Student: The target is Enhancer of rudimentary homolog, from flowering plants, and the binder is a nanobody.

Target sequence: MANRHTIILMQTSQNRATRTFMDYDSISQAMDGICGLYERKLKELNPAVRNITYDIADLYNFIDGLADMCALVYDHSVKAYLPYDRQWIKQRTFQQLKKLAH

Starting design: DVQLVESGGGLVQAGGSLRLSCAASGFTFSSLVMYWGRQAPGKGREWVSGINSSGSDAYYASSVKGRFTISRDNAKNTLYLQMNNLKPEDTALYYCATFDLELLKGGRAYLYWGQGTQVTVSS

Modelled complex:
């Protein structure tokens, strides 16, 4: 039984059928996954562009455009998943991108 | 058919107290983590507190820690939020929520939310 550390819940549009989740073994991997999701969307929208680039404001706009989003992070001291909102996710993706730039 | 029904909201002056309740049915209440969230007018939803399935451990957002207390009564399938020293910024629609990983992976559920109960704190 896989007890995933971090679960990202999202609904990409007002249609409830667009609800989905992704799960990861760490917060760092989850933030990489969110950035990767946006990057894949950019490649699909711009298939002729070889190197996709974006700034943090573009990523934030993508996150803010989702109808719903939150993270659930397992906490051993509470023995439960703790929920985190969109603002927390934005801050963590920024930290992840800064780390990768070094 | 999961149902979560909040009650206990109302109008209260700053510094006052309210106790919210969430009556749950349609799932095994004692097996799931329960949460309180809130949404102020013109703002996104924010998480307030959470409590593990047994009620032994709780989590609080920094903005409410020390003022709010989450609890549960598994025999009555009821979740509570005791709110003390209320401030105007606590004004919001308060709702309870739950999450079941096995139902989510089976494609049957996302998050379950109640309809909410309004809390209004006047200055």
């Amino acid at each position: 039984m896989a007890n995933r550390h971090t679960i990202i819940l999202m609904q990409t549009s007002q249609n409830r059928a667009t609800r989905t989740f992704m799960d990861y073994d760490s917060i760092s991997q989850a933030m990489d996954g969110i950035c990767g999701l946006y990057e894949r969307k950019l490649k699909e929208l711009n298939p002729a562009v070889r190197n996709i680039t974006y700034d943090i404001a573009d990523l934030y706009n993508f996150i803010d455009g989702l109808a719903d989003m939150c993270a659930l992070v397992y906490d051993h001291s509470v023995k439960a998943y703790l929920p985190y909102d969109r603002q927390w996710i934005k801050q963590r993706t920024f930290q992840q991108l800064k780390k990768l730039a070094h | 058919d999961v149902q979560l029904v909040e009650s206990g909201g109302g109008l209260v002056q700053a510094g006052g107290s309210l106790r919210l309740s969430c009556a749950a049915s349609g799932f095994t209440f004692s097996s799931l983590v329960m949460y309180w969230g809130r949404q102020a007018p013109g703002k996104g939803r924010e998480w307030v507190s959470g409590i593990n399935s047994s009620g032994s451990d709780a989590y609080y957002a920094s903005s409410v820690k020390g003022r709010f207390t989450i609890s549960r009564d598994n025999a009555k399938n009821t979740l509570y939020l005791q709110m003390n020293n209320l401030k105007p910024e606590d004004t919001a629609l308060y709702y309870c929520a739950t999450f079941d990983l096995e139902l989510l992976k089976g494609g049957r559920a996302y998050l379950y939310w109640g309809q909410g109960t309004q809390v209004t704190v006047s200055s």

How does the nanobody sit?

Tutor: The structures and each mutation's effects are inferred from predictions, not measured. Numbering is sequential along each chain, not by an antibody scheme. The binder covers several strands and an adjoining loop. Its CDR1, CDR2 and framework W47 meet the target from V78 to Y84, while CDR3 covers target I7, L9, F21 and L72. Binder R45 and K105 form salt bridges to target D68 and D23.

Student: The first round is N52L/L104V. Binder N52 hydrogen-bonds to the backbone of target V78, and L104 rests on target L9 and F21. What happens?

Tutor: The pair ranks lower, with no reliable pose. Leucine's side chain cannot make that hydrogen bond and valine has less reach, so either could be responsible.

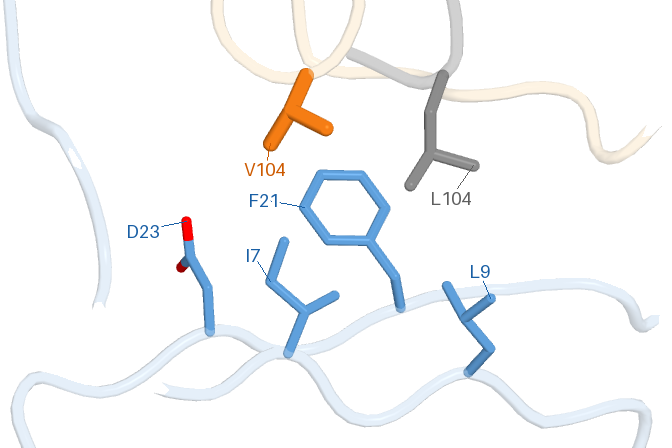
L104V overlaid on the earlier pose, with the old side chain gray, the new one orange, and target I7, L9, F21 and D23 blue. The close-ups each come from a single predicted structure, whose polar contacts are dashed; a bond that most other predictions lack is treated as absent in the text.

Student: What about V33L in CDR1, where valine sits against target A80?

Tutor: It is expected to hurt. The binder's placement becomes uncertain; perhaps the space beside A80 is too tight for leucine.

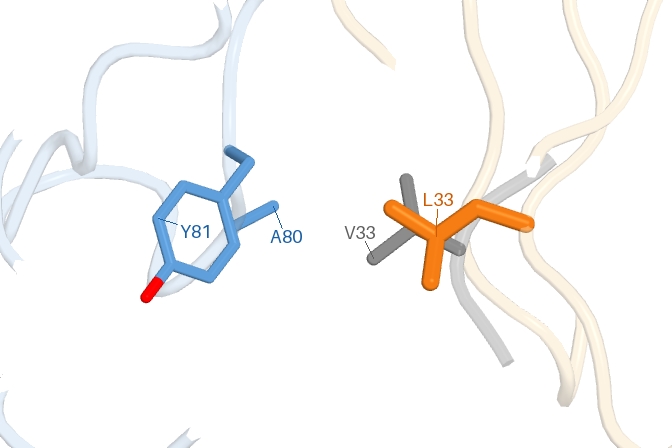
V33L beside target A80 and Y81.

Student: Y35I, also in CDR1, replaces a tyrosine that hydrogen-bonds to the backbone of target Y81 and lies against P83.

Tutor: The modelled interface deteriorates sharply, leaving no dependable pose. Isoleucine has neither a hydroxyl for the backbone nor a flat ring for the proline, and both may matter.

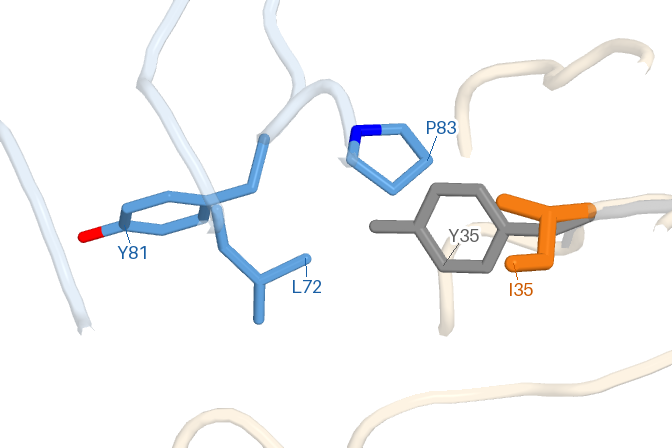
Y35I overlaid on the earlier pose, with target L72, Y81 and P83.

Student: And D57W? That CDR2 aspartate touches target V78.

Tutor: It ranks lower. The new contacts are unclear, but tryptophan may be too bulky beside this target loop.

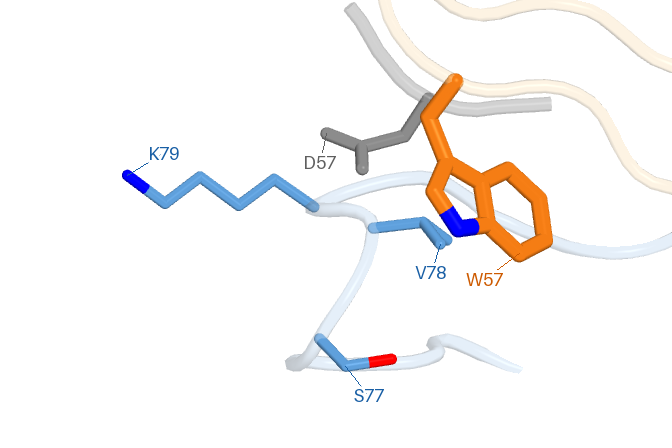
D57W near target S77, V78 and K79.

Student: N52T/Y110F changes the asparagine bonded to target V78, plus a CDR3 tyrosine that contacts target L9, M10 and R19 and hydrogen-bonds to M10's backbone.

Tutor: Together they are predicted to be harmful, and no clear pose emerges. Threonine is shorter and phenylalanine lacks the hydroxyl, so either backbone bond could suffer.

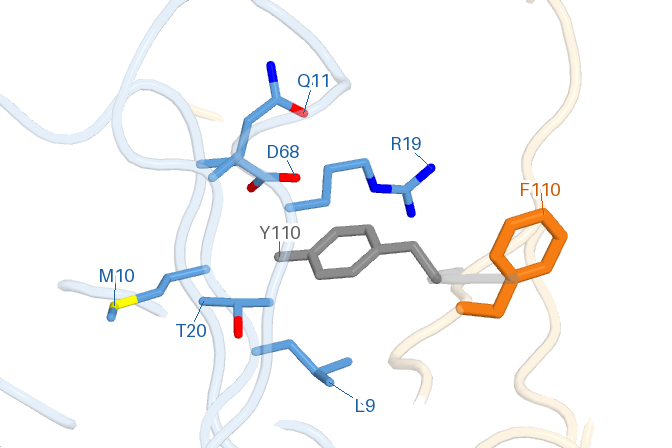
Y110F among target L9, M10, Q11, R19, T20 and D68.

Student: How does L111Y fare? This CDR3 leucine leans on target L9.

Tutor: The modelled interface deteriorates. Without a trustworthy pose, I can only suggest that a larger, more polar ring fits poorly where two leucines meet.

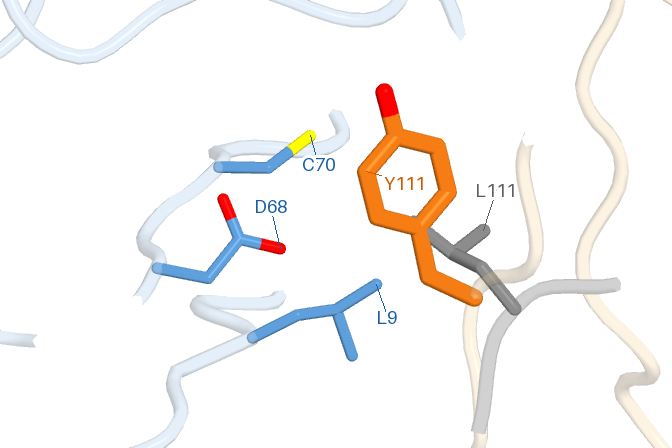
L111Y with target L9, D68 and C70.

Student: K105N replaces the CDR3 lysine that lies along target F21 and pairs with D23.

Tutor: That is expected to hurt. The placement is unresolved, though a short, neutral asparagine plausibly loses both the reach to F21 and the attraction to D23.

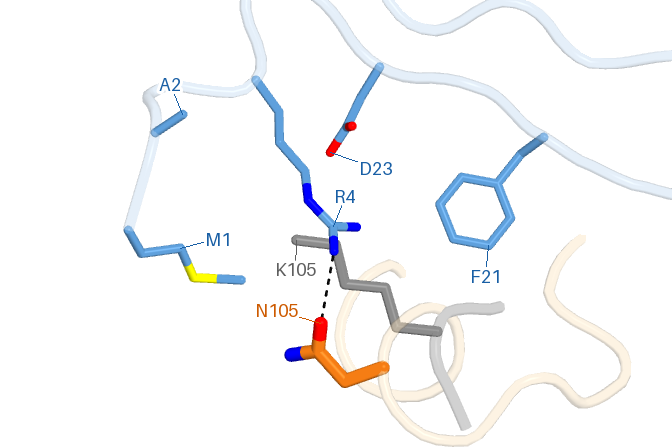
K105N with target M1, A2, R4, F21 and D23.

Student: What does N52W do, at the hydrogen bond to target V78?

Tutor: It ranks far lower, so the start remains the working design. No pose is dependable; the large ring probably cannot fit where the small amide meets the backbone.

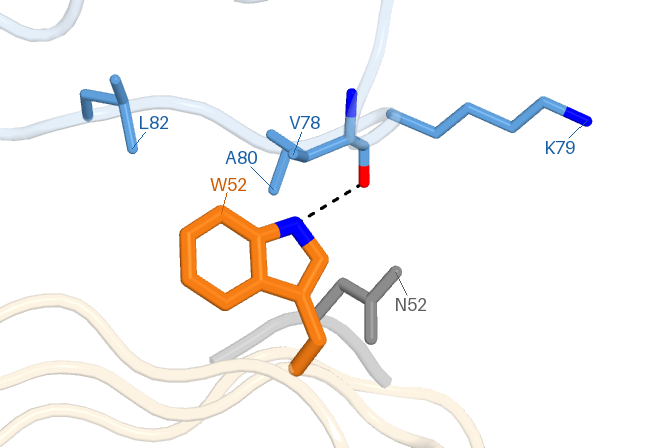
N52W beside target V78, K79, A80 and L82.

Student: D57N/K105R alters the aspartate on target V78 and the lysine on target F21 and D23.

Tutor: The modelled interface improves, and this becomes the working design. Binder N57 still touches V78, and R105 still touches F21, but the salt bridges to target D23 and D68 both disappear. The contacts don't explain the gain, and neither mutation can take the credit alone.

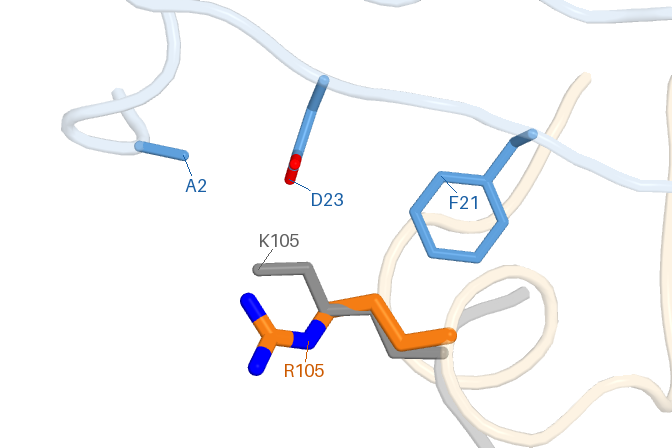
K105R near target A2, F21 and D23.

Student: Next is Y59F in CDR2. In the working design, the tyrosine contacts target V78 and L82.

Tutor: It is predicted to be helpful and is carried forward. Phenylalanine keeps both contacts and adds target P83, suggesting that this nonpolar patch prefers a ring without a hydroxyl. Elsewhere, binder R45 regains its salt bridge, while Y35 loses some packing against target Y81.

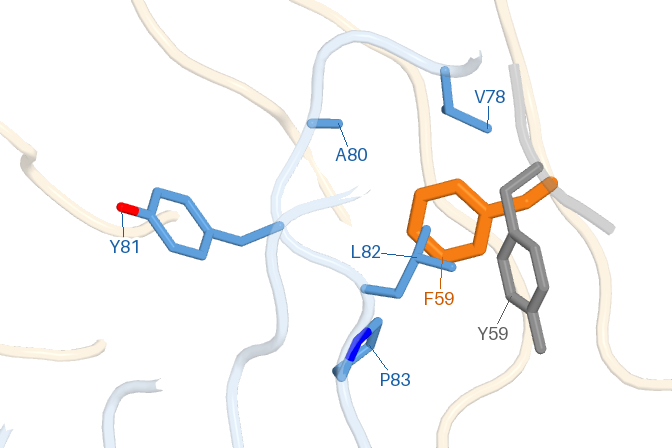
Y59F with target V78, A80, Y81, L82 and P83.

Student: N52D puts an acid in place of the amide bonded to target V78. How does that go?

Tutor: It ranks far lower. The binder shifts, D52 only grazes V78, and binder F59 loses V78 too. Aspartate is nearly the same shape but cannot ordinarily donate a hydrogen bond, so the lost donor or the added charge is the likely cause.

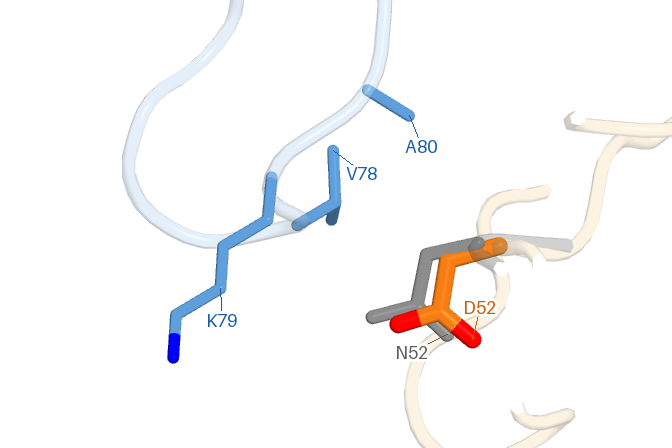
N52D beside target V78, K79 and A80.

Student: What about L101P in CDR3? The leucine only brushes target N3 and Y81.

Tutor: This ranks higher and joins the working design. Proline settles against Y81, although the binder's R45 salt bridge drops out again. Proline often sits well on aromatic rings, and it may also steady the loop.

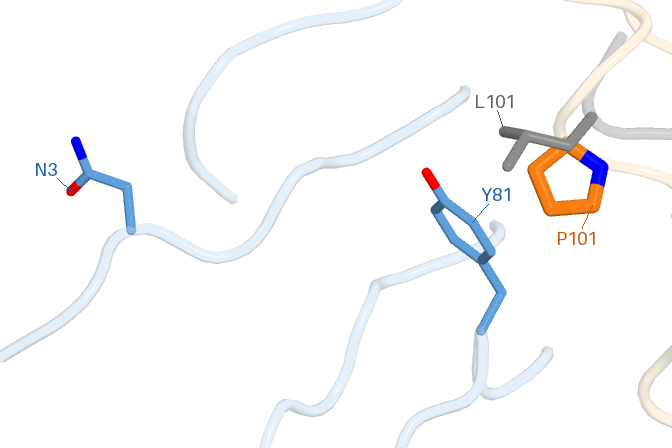
L101P with target N3 and Y81.

Student: F99Y/Y110T changes two CDR3 rings. F99 nestles against target I7, L72 and Y81, while Y110 now just skims target L9.

Tutor: The pair is expected to hurt badly, and the binder has no reliable placement. A hydroxyl pushed into that hydrophobic cluster is a plausible cause, but Y110T cannot be excluded.

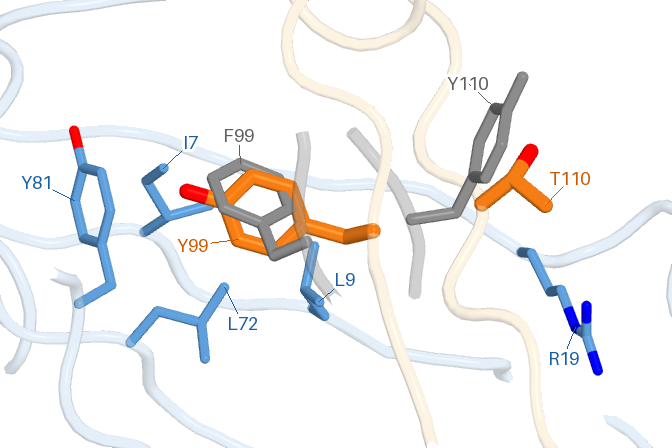
F99Y/Y110T among target I7, L9, R19, L72 and Y81.

Student: N52T/L103A changes the asparagine bonded to target V78 and a CDR3 leucine with no consistent target contact.

Tutor: The modelled interface deteriorates greatly. Threonine only brushes target V78, K79 and A80, without the hydrogen bond, and binder N57 loses V78, though R45 recovers its salt bridge. Binder A103 makes no lasting contact either. I suspect position 52, although L103A could affect the loop's shape.

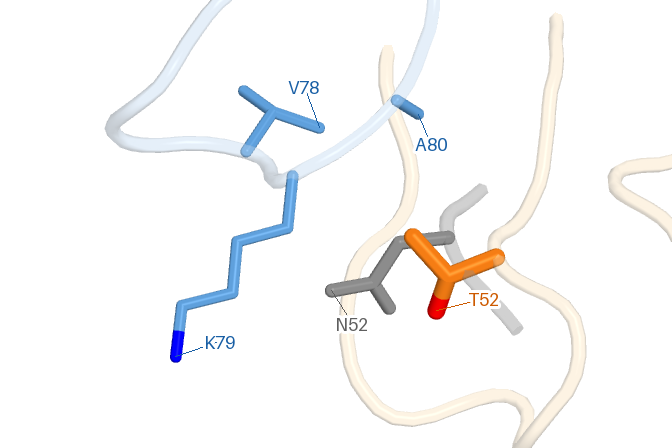
N52T near target V78, K79 and A80.

Student: And N52E/G107A? That is the same asparagine, plus a CDR3 glycine that grazes target F21.

Tutor: It is predicted to be harmful. Glutamate rests on target V78 without the backbone bond, and alanine still hardly meets F21. The missing bond fits the other results at 52, but this round doesn't isolate it.

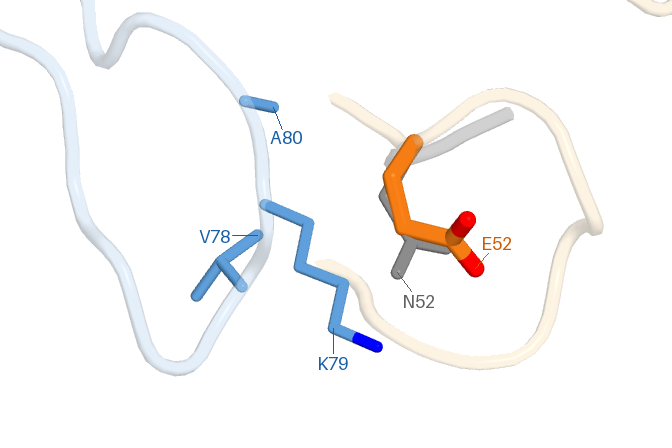
N52E with target V78, K79 and A80.

Student: Y35R puts arginine where tyrosine meets the target's Y81 backbone and P83.

Tutor: That ranks far lower, with no pose to trust. Arginine can donate hydrogen bonds, but a flexible, charged chain seems a poor substitute for a ring that holds its hydroxyl in place.

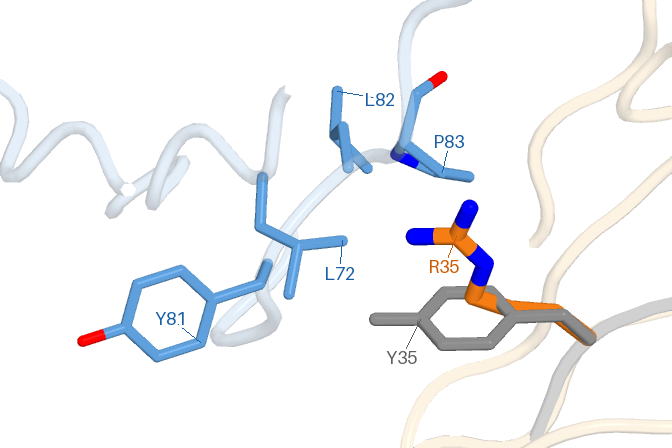
Y35R overlaid on the earlier pose, with target L72, Y81, L82 and P83.

Student: How about F59L, where the ring spans target V78, L82 and P83?

Tutor: It is predicted to be very harmful. Leucine keeps only L82, and binder N52 and N57 both lose their hold on V78, although the R45 salt bridge returns. Being hydrophobic is apparently not enough: the broad ring may also support the neighboring CDR2 contacts.

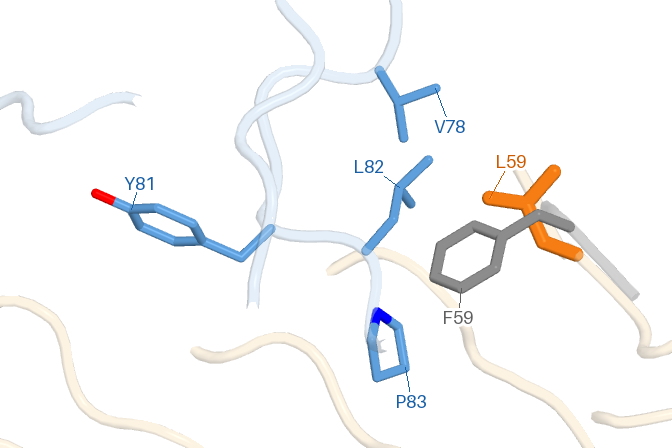
F59L against target V78, Y81, L82 and P83.

Student: Y35N/F59S replaces the tyrosine on target Y81 and P83 and the phenylalanine on target V78, L82 and P83.

Tutor: The modelled interface deteriorates severely, and the pose is uncertain. Small polar side chains probably cannot cover the surface around P83, though their separate effects are unknown.

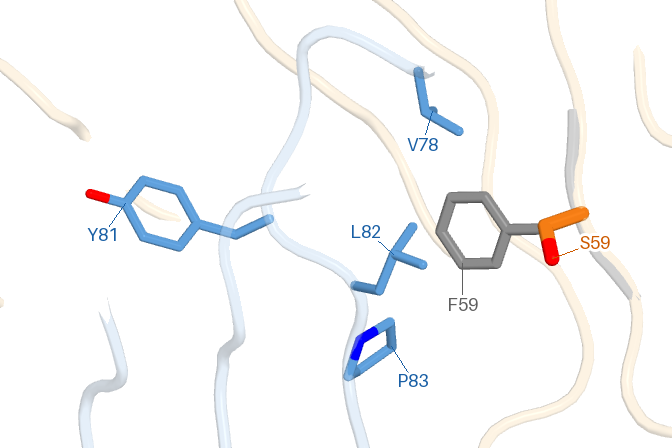
F59S overlaid on the earlier pose, with target V78, Y81, L82 and P83.

Student: Which design comes out best?

Tutor: The one carrying D57N/Y59F/L101P/K105R. It ranks far higher than the start, and its interface is predicted with confidence.

Final design: DVQLVESGGGLVQAGGSLRLSCAASGFTFSSLVMYWGRQAPGKGREWVSGINSSGSNAFYASSVKGRFTISRDNAKNTLYLQMNNLKPEDTALYYCATFDPELLRGGRAYLYWGQGTQVTVSS

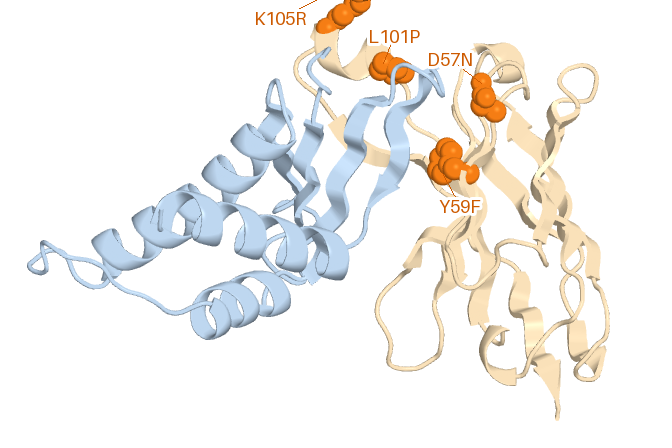
The whole final complex, with the target pale blue, the binder pale orange, and side chains that differ from the start as orange spheres.

Student: So what does this target want from a binder?

Tutor: The predictions favor two hydrogen bonds to the target's backbone, from binder N52 to V78 and binder Y35 to Y81, surrounded by close nonpolar packing. That means phenylalanine at 59 across target V78, L82 and P83, with binder W47 also on P83, and proline at 101 against target Y81. Binder F99, L104 and L111 cover the hydrophobic strands around target I7, L9, F21 and L72, though F99 and L104 are only changed in pairs. Binder N57 and R105 are favored together, while the R45 salt bridge does not track the ranking.

The predictions argue against replacing N52 or Y35, losing the ring at 59, shortening 105 to asparagine, or adding bulk at 33, 57 or 111.